# A nanobody against a Flavobacteriaceae RNA-binding protein

The target is an RNA-binding protein from unclassified Flavobacteriaceae; the sequence shown may be one domain of it.

Target sequence: MSDEAKKIKSILGEFISKNALTDGIDSARIQESWRELMGENIDAYTKKISLQQDILVVKLTSSILRQELSYGKDKIIEMINESLGKDKVRDIRFV

Starting nanobody, the first template: DVQLVESGGGLVQPGGSLRLSCAASESTLGKNSNAWYRQGPGEQRELVAVIFGGGLTIYADSVKGRFTISRDNAKNMVYLLMSNLRPEDTAVYYCNRPGNDPWGQGTQVTVSS

Co-folded model of the target and the binder:
Amino acid sequence: MSDEAKKIKSILGEFISKNALTDGIDSARIQESWRELMGENIDAYTKKISLQQDILVVKLTSSILRQELSYGKDKIIEMINESLGKDKVRDIRFV
Amino acid sequence: DVQLVESGGGLVQPGGSLRLSCAASESTLGKNSNAWYRQGPGEQRELVAVIFGGGLTIYADSVKGRFTISRDNAKNMVYLLMSNLRPEDTAVYYCNRPGNDPWGQGTQVTVSS
């Protein structure tokens, strides 16, 4: 990898960390792993996942599932952050 | 289409133990979340425990430290090991996937001296 490629990668990393694009990248990683972490049946009820800074917003099509998952918020957050390899998510809002 | 069949209920004395079983018709339990629920006499059905597709478990506060949910993917089974049972644990216990509407027959657990 050339020195110019390393410099460009570093600049892009800093730009992303200062912008809402960082949330988009982390949200995509969570979406990719969601089915494996939560399971196919929960994934089937999941309409949208978005990460706004450190709050994960999960839109579910089942009100019963929203209630059930709220029991385990803290453990779900822990599992997601372990999957990301960093402490990014501080809270989850099920909507 | 998945069918989940509960078994293992019965009459037990306070302080006793039971293991409930949930047989799944599919061989992919590890890809799905499964849960145990219970409904006591005259009460609404309540969540007891969940095991998620990735293996994380969560429990209702009323059963923490006494109940353990687990699964055996090779046997397509989900279990609920209930220890130190109390009369208030008396209920019909149901196995289902979180958010799923169709329910099985359940298995009766009665804790009585």
């Amino acid at each position: 990898m050339s020195d110019e490629a390393k410099k460009i990668k570093s600049i892009l990393g800093e730009f992303i960390s200062k912008n809402a694009l960082t949330d988009g990248i982390d949200s995509a990683r969570i979406q990719e792993s969601w089915r494996e972490l939560m399971g196919e049946n929960i994934d089937a009820y999941t309409k949208k996942i978005s990460l706004q800074q450190d709050i994960l917003v999960v839109k579910l099509t089942s009100s019963i599932l929203r209630q059930e998952l709220s029991y385990g918020k803290d453990k779900i957050i822990e599992m997601i952050n372990e999957s990301l390899g960093k402490d990014k998510v501080r809270d989850i809002r099920f909507v | 289409d998945v069918q989940l069949v509960e078994s293992g209920g019965g009459l037990v004395q306070p302080g006793g133990s039971l293991r409930l079983s949930c047989a799944a018709s599919e061989s992919t339990l590890g890809k799905n979340s499964n849960a145990w629920y219970r409904q006591g006499p005259g009460e609404q059905r309540e969540l007891v425990a969940v095991i998620f597709g990735g293996g994380l478990t969560i429990y209702a506060d009323s059963v923490k430290g006494r109940f353990t949910i687990s699964r055996d993917n090779a046997k397509n089974m989900v279990y609920l090991l209930m220890s130190n049972l109390r009369p208030e644990d008396t209920a019909v216990y149901y196995c289902n996937r979180p958010g799923n509407d169709p329910w099985g027959q359940g298995t009766q657990v009665t804790v009585s001296s």

Every structure and effect described here is computed: the effects come from how a structure prediction model rates each interface, and no experiment has confirmed them. Residues are numbered sequentially along each chain as shown.

## CDR1 and CDR2 along the target's Glu36–Ile42 stretch

The first design carries aspartate in place of Ser33 in CDR1 and proline in place of Gly54 in CDR2. The pair is predicted to weaken binding greatly, and the template stays as it was. In the template, the Ser33 side chain hydrogen-bonds to the backbone of the target's Met38, while its own backbone bonds to Asn41 and it packs against Ile42. Gly54 pairs backbone to backbone with the target's Glu36 and Leu37. The variant's placement is too uncertain to read new contacts. Perhaps a larger, charged side chain fits poorly where Ser33 sat.

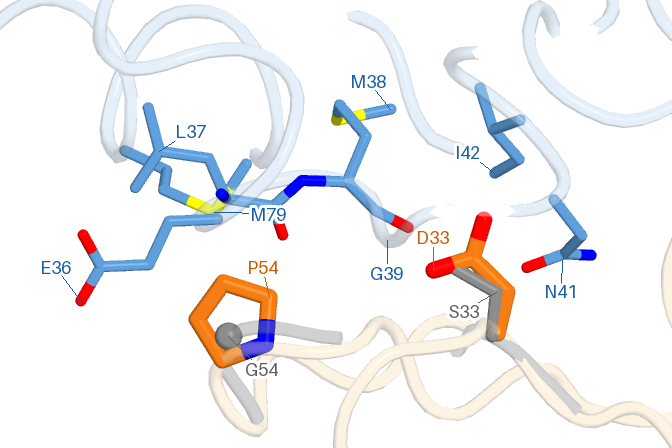
Aspartate in place of Ser33 and proline in place of Gly54, laid onto the earlier pose, with the old side chains gray, the new ones orange and target residues including Glu36, Met38 and Asn41 blue. Throughout, dashed lines are the polar contacts of just the one model drawn; some don't hold up in repeat predictions, and the text doesn't count them.

The next design has asparagine in place of Ser33 and asparagine in place of Leu56 in CDR2. It is expected to be a much weaker binder, so the template is kept. Ser33 has the contacts just described, and Leu56 packs on the target's Met79. No dependable new pose emerges for either residue. One likely problem is that Asn56 offers a polar group to the greasy Met79, but the two substitutions are not separated.

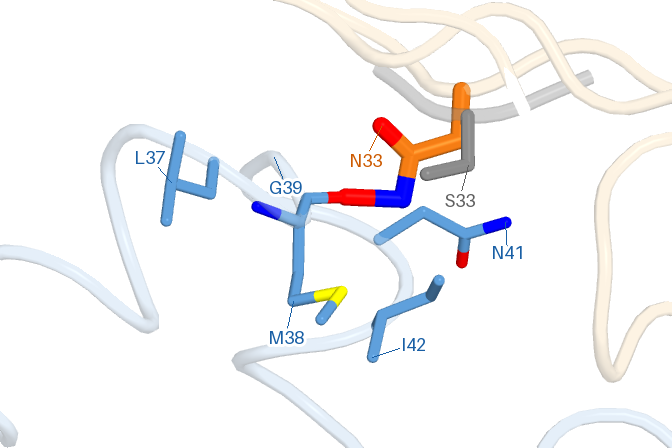
Asparagine in place of Ser33, with the target's Leu37, Met38, Gly39, Asn41 and Ile42.

Another design combines glycine in place of Phe52 in CDR2 with glutamate in place of Gly99 in CDR3. Predicted affinity decreases sharply, and the template is unchanged. Phe52 lays its ring against the target's Met38, Ile42, Leu69 and Ile76, whereas Gly99 uses its backbone to hydrogen-bond to Glu68. The new arrangement cannot be modelled with confidence. Glycine has no side chain to cover that hydrophobic patch, which probably accounts for some of the loss.

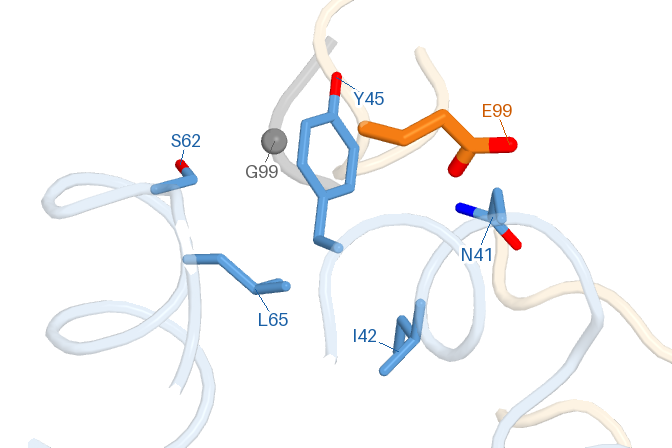
Glutamate in place of Gly99, laid onto the earlier pose, near the target's Asn41, Ile42, Tyr45, Ser62 and Leu65.

Aspartate in place of Ser33 returns in the next design, now with asparagine in place of Gly53 in CDR2. Together they are predicted to be severely damaging, and neither is carried forward. Gly53 forms a backbone-to-backbone hydrogen bond with the target's Met38, the same residue that the Ser33 side chain reaches. The variant's own contacts remain unclear. Both replacements are bulkier than the originals, so crowding around Met38 is a plausible cause.

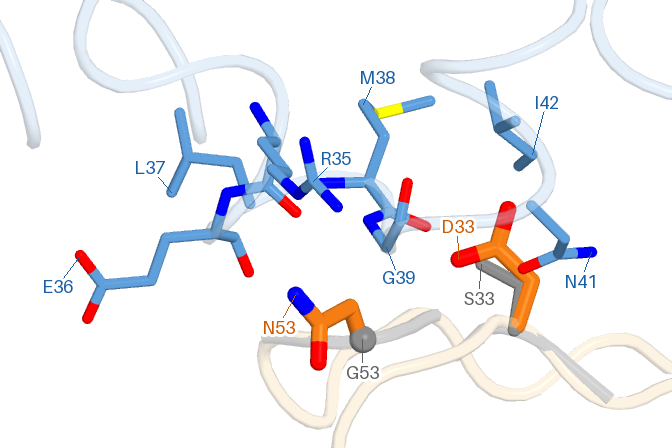
Aspartate in place of Ser33 and asparagine in place of Gly53, laid onto the earlier pose, with target residues including Glu36, Met38 and Asn41.

The following design puts tyrosine in place of Asn32 and leucine in place of Ser33, neighbors in CDR1. It is expected to hurt binding badly, and the template stands. The Asn32 side chain hydrogen-bonds to the backbone of the target's Asn41 and packs there, beside the Ser33 contacts. The model gives no trustworthy replacement for them. Leucine lacks the hydroxyl with which Ser33 reaches Met38, which may contribute.

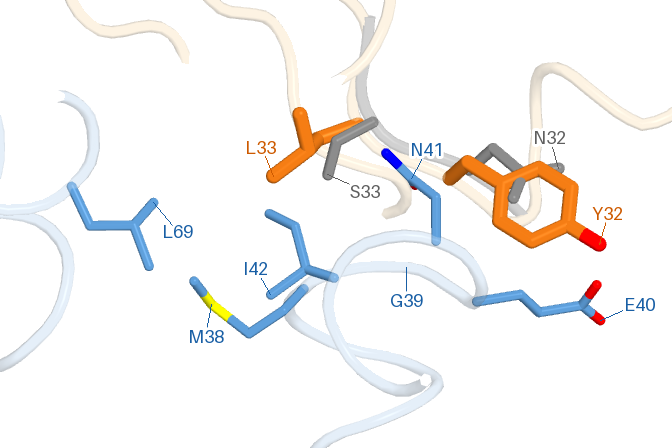
Tyrosine in place of Asn32 and leucine in place of Ser33, laid onto the earlier pose, with target residues including Met38, Glu40, Asn41 and Ile42.

## CDR3 near the target's Tyr45, Leu65 and Glu68

Here glycine stands in place of Lys31 in CDR1 and leucine in place of Gly99 in CDR3. The model expects a far weaker binder, and the template is retained. Lys31 pairs with the target's Glu40 through its backbone and packs against it; Gly99 makes its backbone bond to Glu68. What replaces these contacts is uncertain. Losing the positive lysine side chain beside the negative Glu40 may matter, though leucine at 99 could be equally responsible.

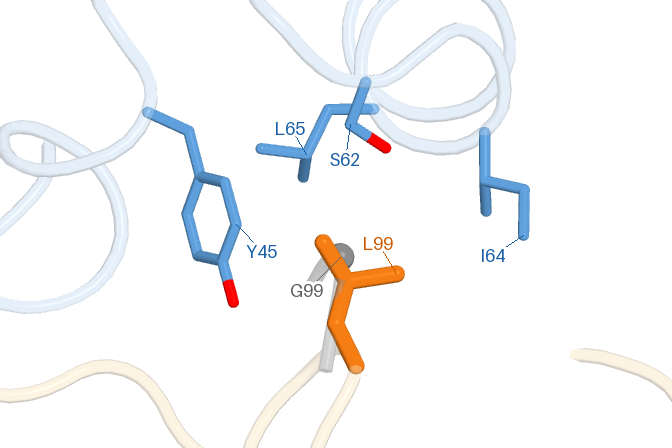
Leucine in place of Gly99, with the target's Tyr45, Ser62, Ile64 and Leu65.

The next design has methionine in place of Leu56 and asparagine in place of Pro98 in CDR3. Binding is predicted to weaken, less drastically than in the designs above, and the template does not change. Leu56 packs on the target's Met79, while Pro98 only brushes Asn41, Tyr45, Leu65 and Glu68. With no reliable pose for the variant, the contacts do not show which substitution does the harm.

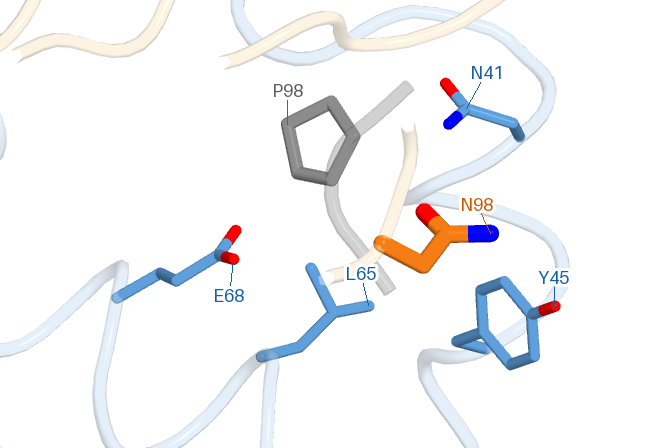
Asparagine in place of Pro98, with the target's Asn41, Tyr45, Leu65 and Glu68.

Next come valine in place of Ile58 in CDR2 and methionine in place of Gly99. The combination is predicted to be damaging, and the template remains. Ile58 packs on the target's Gly72 and Lys75, and Gly99 has its backbone bond to Glu68. Their replacements are not placed clearly. Valine is smaller than isoleucine and may cover less of the target, but methionine at 99 is an equally open suspect.

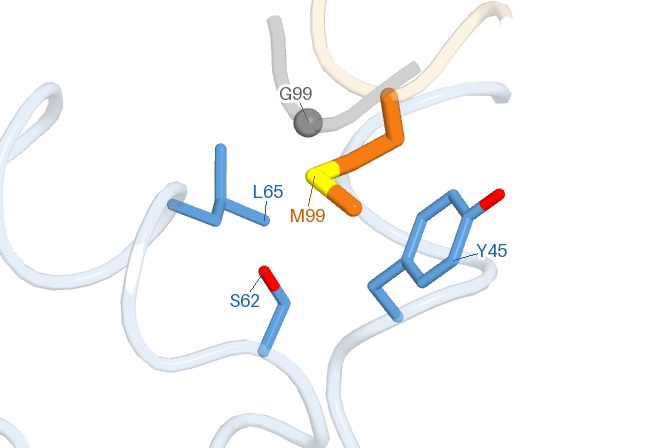
Methionine in place of Gly99, with the target's Tyr45, Ser62 and Leu65.

## CDR2 between the target's Leu37 and Met79

This design introduces serine in place of Gly54 and proline in place of Leu56. It is predicted to strengthen binding and becomes the new template. Ser54 keeps a backbone pairing with the target's Leu37, and its side chain adds a hydrogen bond to that residue's backbone and packs there. The pairing with Glu36 goes, as does Gly53's with Met38. Pro56 still packs on Met79. The small polar serine probably helps, although proline's share is unknown.

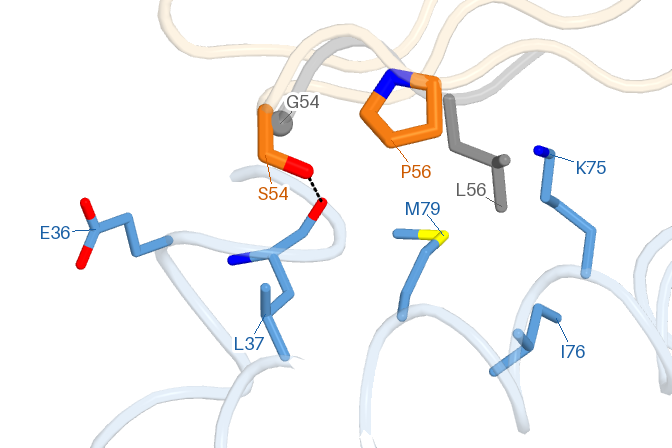
Serine in place of Gly54 and proline in place of Leu56, with the target's Glu36, Leu37, Lys75, Ile76 and Met79.

Arginine in place of Phe52 and serine in place of Thr57, also in CDR2, make up the next design. Predicted affinity drops steeply, and the template holds. Phe52 now packs on the target's Met79 as well as Met38, Ile42, Leu69 and Ile76; Thr57 merely grazes Lys75. The variant's pose is unreliable. A charged arginine is a poor match for so hydrophobic a patch, the likelier source of the loss.

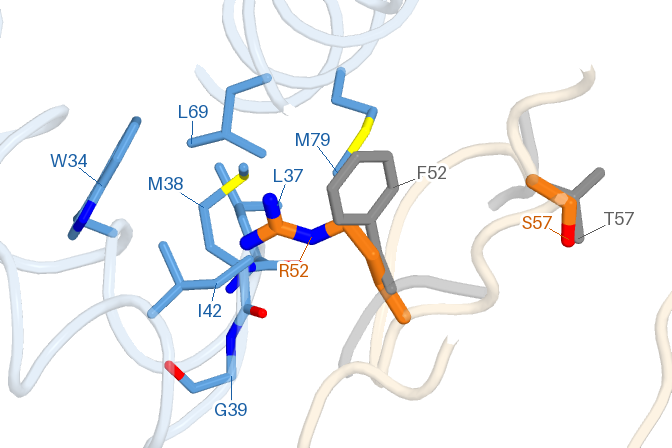
Arginine in place of Phe52 and serine in place of Thr57, laid onto the earlier pose, with target residues including Met38, Ile42, Leu69 and Met79.

## CDR1 beside the target's Glu40 and Asn41

The next design sets tyrosine in place of Asn32 and tyrosine in place of Asn100 in CDR3. The pair is predicted to be tolerated, with binding about level, so the template is not replaced. Tyr32 gives up the side-chain hydrogen bond to the backbone of the target's Asn41 but packs on both Glu40 and Asn41. Tyr100 touches Asn41 only lightly. Elsewhere, Ser54 regains its pairing with Glu36 and Pro98's backbone bonds to Asn41, while Gly99 loses its bond to Glu68. Gains and losses may roughly cancel.

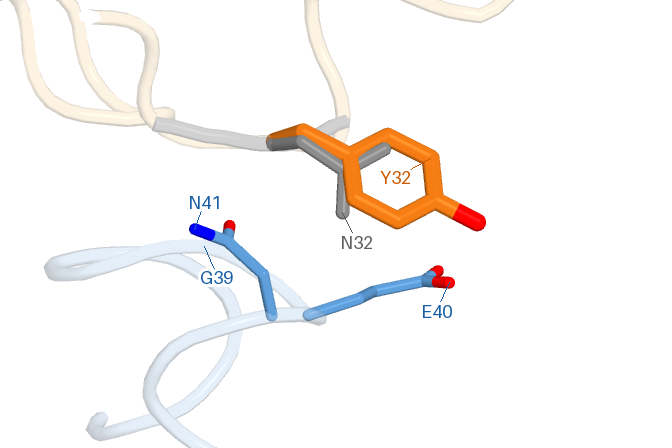
Tyrosine in place of Asn32, with the target's Gly39, Glu40 and Asn41.

Threonine in place of Ser33 and tryptophan in place of Ile58 follow. This design is expected to be a stronger binder, and both substitutions enter the template. Thr33 preserves every contact of Ser33 with the target's Met38, Asn41 and Ile42. Trp58 exchanges packing on Lys75 for packing on Tyr71, stays against Gly72, and hydrogen-bonds through its side chain to the backbone of Tyr71. The broad aromatic ring probably suits Tyr71, but threonine's contribution is not isolated.

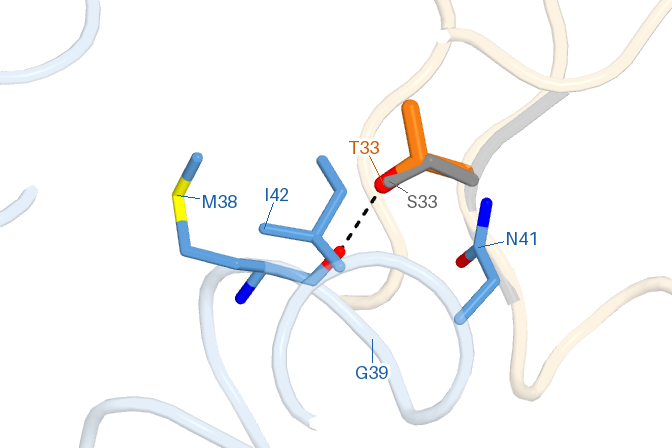
Threonine in place of Ser33, with the target's Met38, Gly39, Asn41 and Ile42.

The design after that places glutamine in place of Asn32 and phenylalanine in place of Ser54. It is predicted to be highly damaging, and the template is kept. Asn32 holds the backbone of the target's Asn41, and Ser54 holds Leu37 through both backbone and side chain while pairing with Glu36. Neither new residue has a dependable position. Phenylalanine is much larger than serine and cannot make its side-chain hydrogen bond, a reasonable partial explanation.

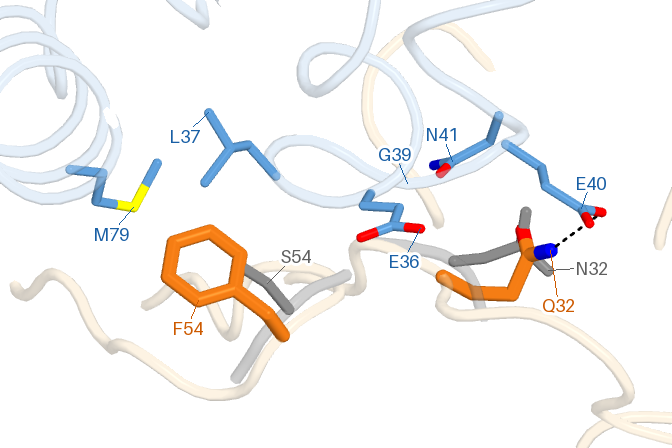
Glutamine in place of Asn32 and phenylalanine in place of Ser54, with target residues including Glu36, Leu37, Glu40 and Asn41.

Leucine in place of Thr33 is then paired with serine in place of Arg97 in CDR3. Binding is predicted to weaken greatly, leaving the template untouched. Thr33 bonds to the target's Met38 and Asn41 and packs on Ile42; Arg97 packs on Asn41. The variant's contacts are not resolved. As with the earlier leucine at 33, the missing hydroxyl may be costly, but the shorter serine at 97 could also take a share.

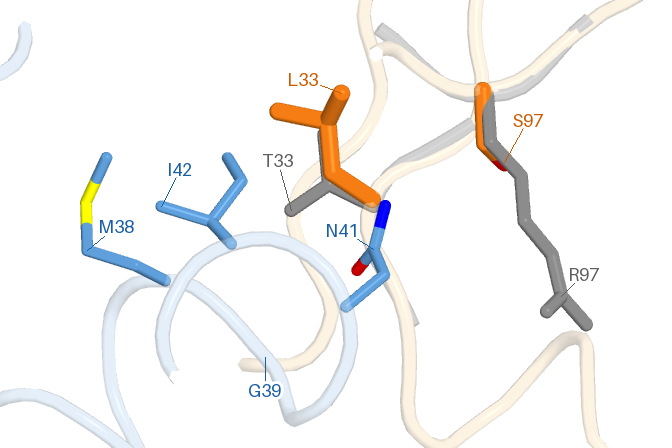
Leucine in place of Thr33 and serine in place of Arg97, laid onto the earlier pose, with the target's Met38, Gly39, Asn41 and Ile42.

## CDR2 and CDR3 from the target's Glu36 to Glu68

In this design, threonine is in place of Ser54 and asparagine in place of Arg97. It is expected to hurt binding, though not drastically, and the template stays. Thr54 packs on the target's Glu36 and Leu37 but loses all of Ser54's hydrogen bonds to them. Asn97 still packs on Asn41. The bulkier threonine may disturb that bonding, which makes position 54 the more likely source of the loss.

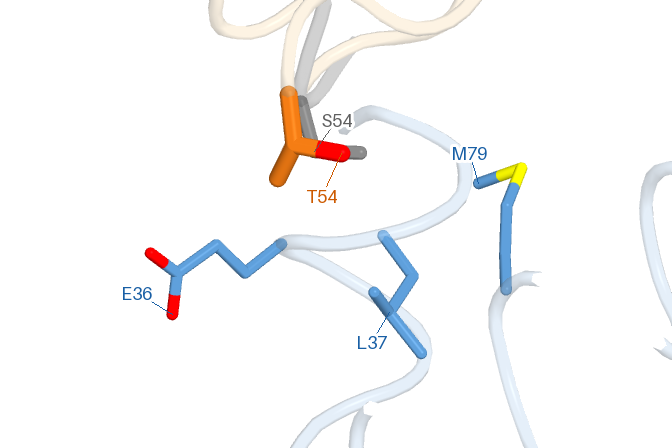
Threonine in place of Ser54, with the target's Glu36, Leu37 and Met79.

Alanine in place of Gly53 and tyrosine in place of Asn100 form the next design. Predicted affinity increases markedly, and both are carried into the template. Gly53 had only glancing contact with the target; Ala53 packs on Met38. Tyr100 lightly touches Asn41, where Asn100 had no steady contact. Yet Asn32's packing on Asn41, Thr33's backbone bond to Asn41 and Ser54's pairing with Glu36 all disappear. Alanine's small nonpolar side chain suits Met38, but the contacts do not fully explain so large a gain.

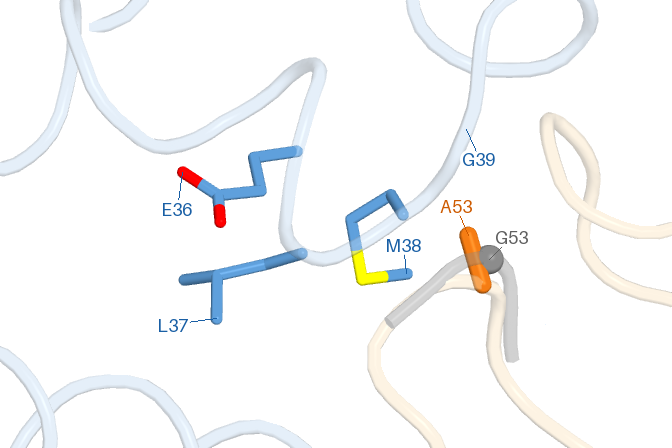
Alanine in place of Gly53, with the target's Glu36, Leu37, Met38 and Gly39.

Tyrosine in place of Asn32 appears again, this time with histidine in place of Gly99. The design is predicted to be a weaker binder, and the template stands. Tyr32 hydrogen-bonds to the target's Glu40 and packs on Glu40 and Asn41. His99 packs on Tyr45, Ile64 and Leu65 and bonds to Glu68, with its backbone reaching Tyr45. Thr33's backbone bond to Asn41 returns and Tyr100 packs there. Against this, Ala53 loses Met38 and Arg97 loses Asn41. The added contacts alone would not suggest a weaker binder; the larger side chains may disturb the packing elsewhere.

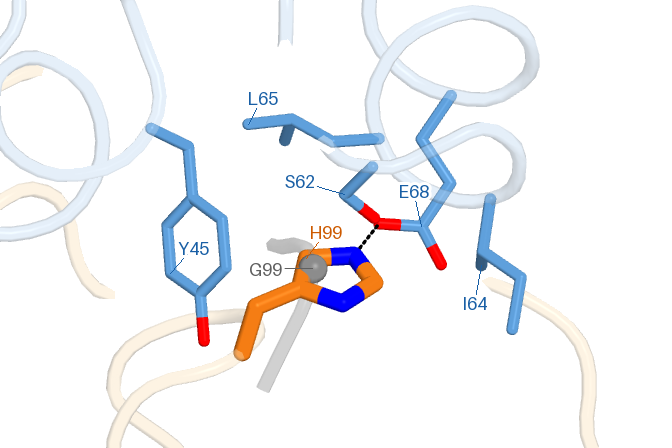
Histidine in place of Gly99, with the target's Tyr45, Ser62, Ile64, Leu65 and Glu68.

The overall best is therefore the template with Thr33, Ala53, Ser54, Pro56, Trp58 and Tyr100, predicted to bind far more strongly than the starting nanobody.

Final design: DVQLVESGGGLVQPGGSLRLSCAASESTLGKNTNAWYRQGPGEQRELVAVIFASGPTWYADSVKGRFTISRDNAKNMVYLLMSNLRPEDTAVYYCNRPGYDPWGQGTQVTVSS

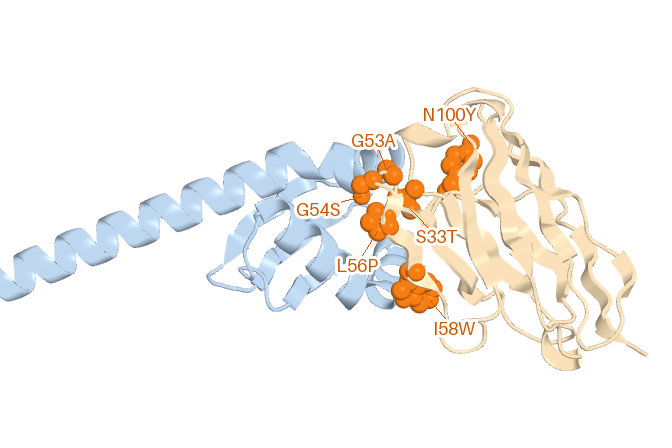
The whole final complex, with the target pale blue, the binder pale orange and the side chains that differ from the start shown as orange spheres.

## What this target wants from a binder

The predictions favor a CDR2 that fills the target's hydrophobic patch. Position 52 should stay a large aromatic: Phe52 covers Met38, Ile76 and Met79, and both glycine and arginine there belong to strongly weakened designs. Position 53 favors something very small, with alanine in the best design and asparagine in a poor one. At 54, serine bonds to Leu37; proline, phenylalanine and threonine all accompany losses. Proline at 56 and tryptophan at 58 meet Met79 and the Tyr71–Gly72 surface, though each arrived with a partner.

In CDR1, position 33 favors a small hydroxyl side chain that reaches the backbone of Met38. Aspartate, asparagine and leucine are best avoided. Lysine at 31 suits Glu40, and asparagine at 32 holds the backbone of Glu40 and Asn41; tyrosine at 32 ranges from neutral to harmful depending on its partner.

In CDR3, glycine at 99 looks safest, since glutamate, leucine, methionine and histidine all appear in weakened designs. Arginine at 97 is worth keeping for its packing on Asn41, and tyrosine at 100 is acceptable, its benefit unproven. Because every design changes two residues at once, these preferences are strongest where several different partners point the same way, as at 33 and 99.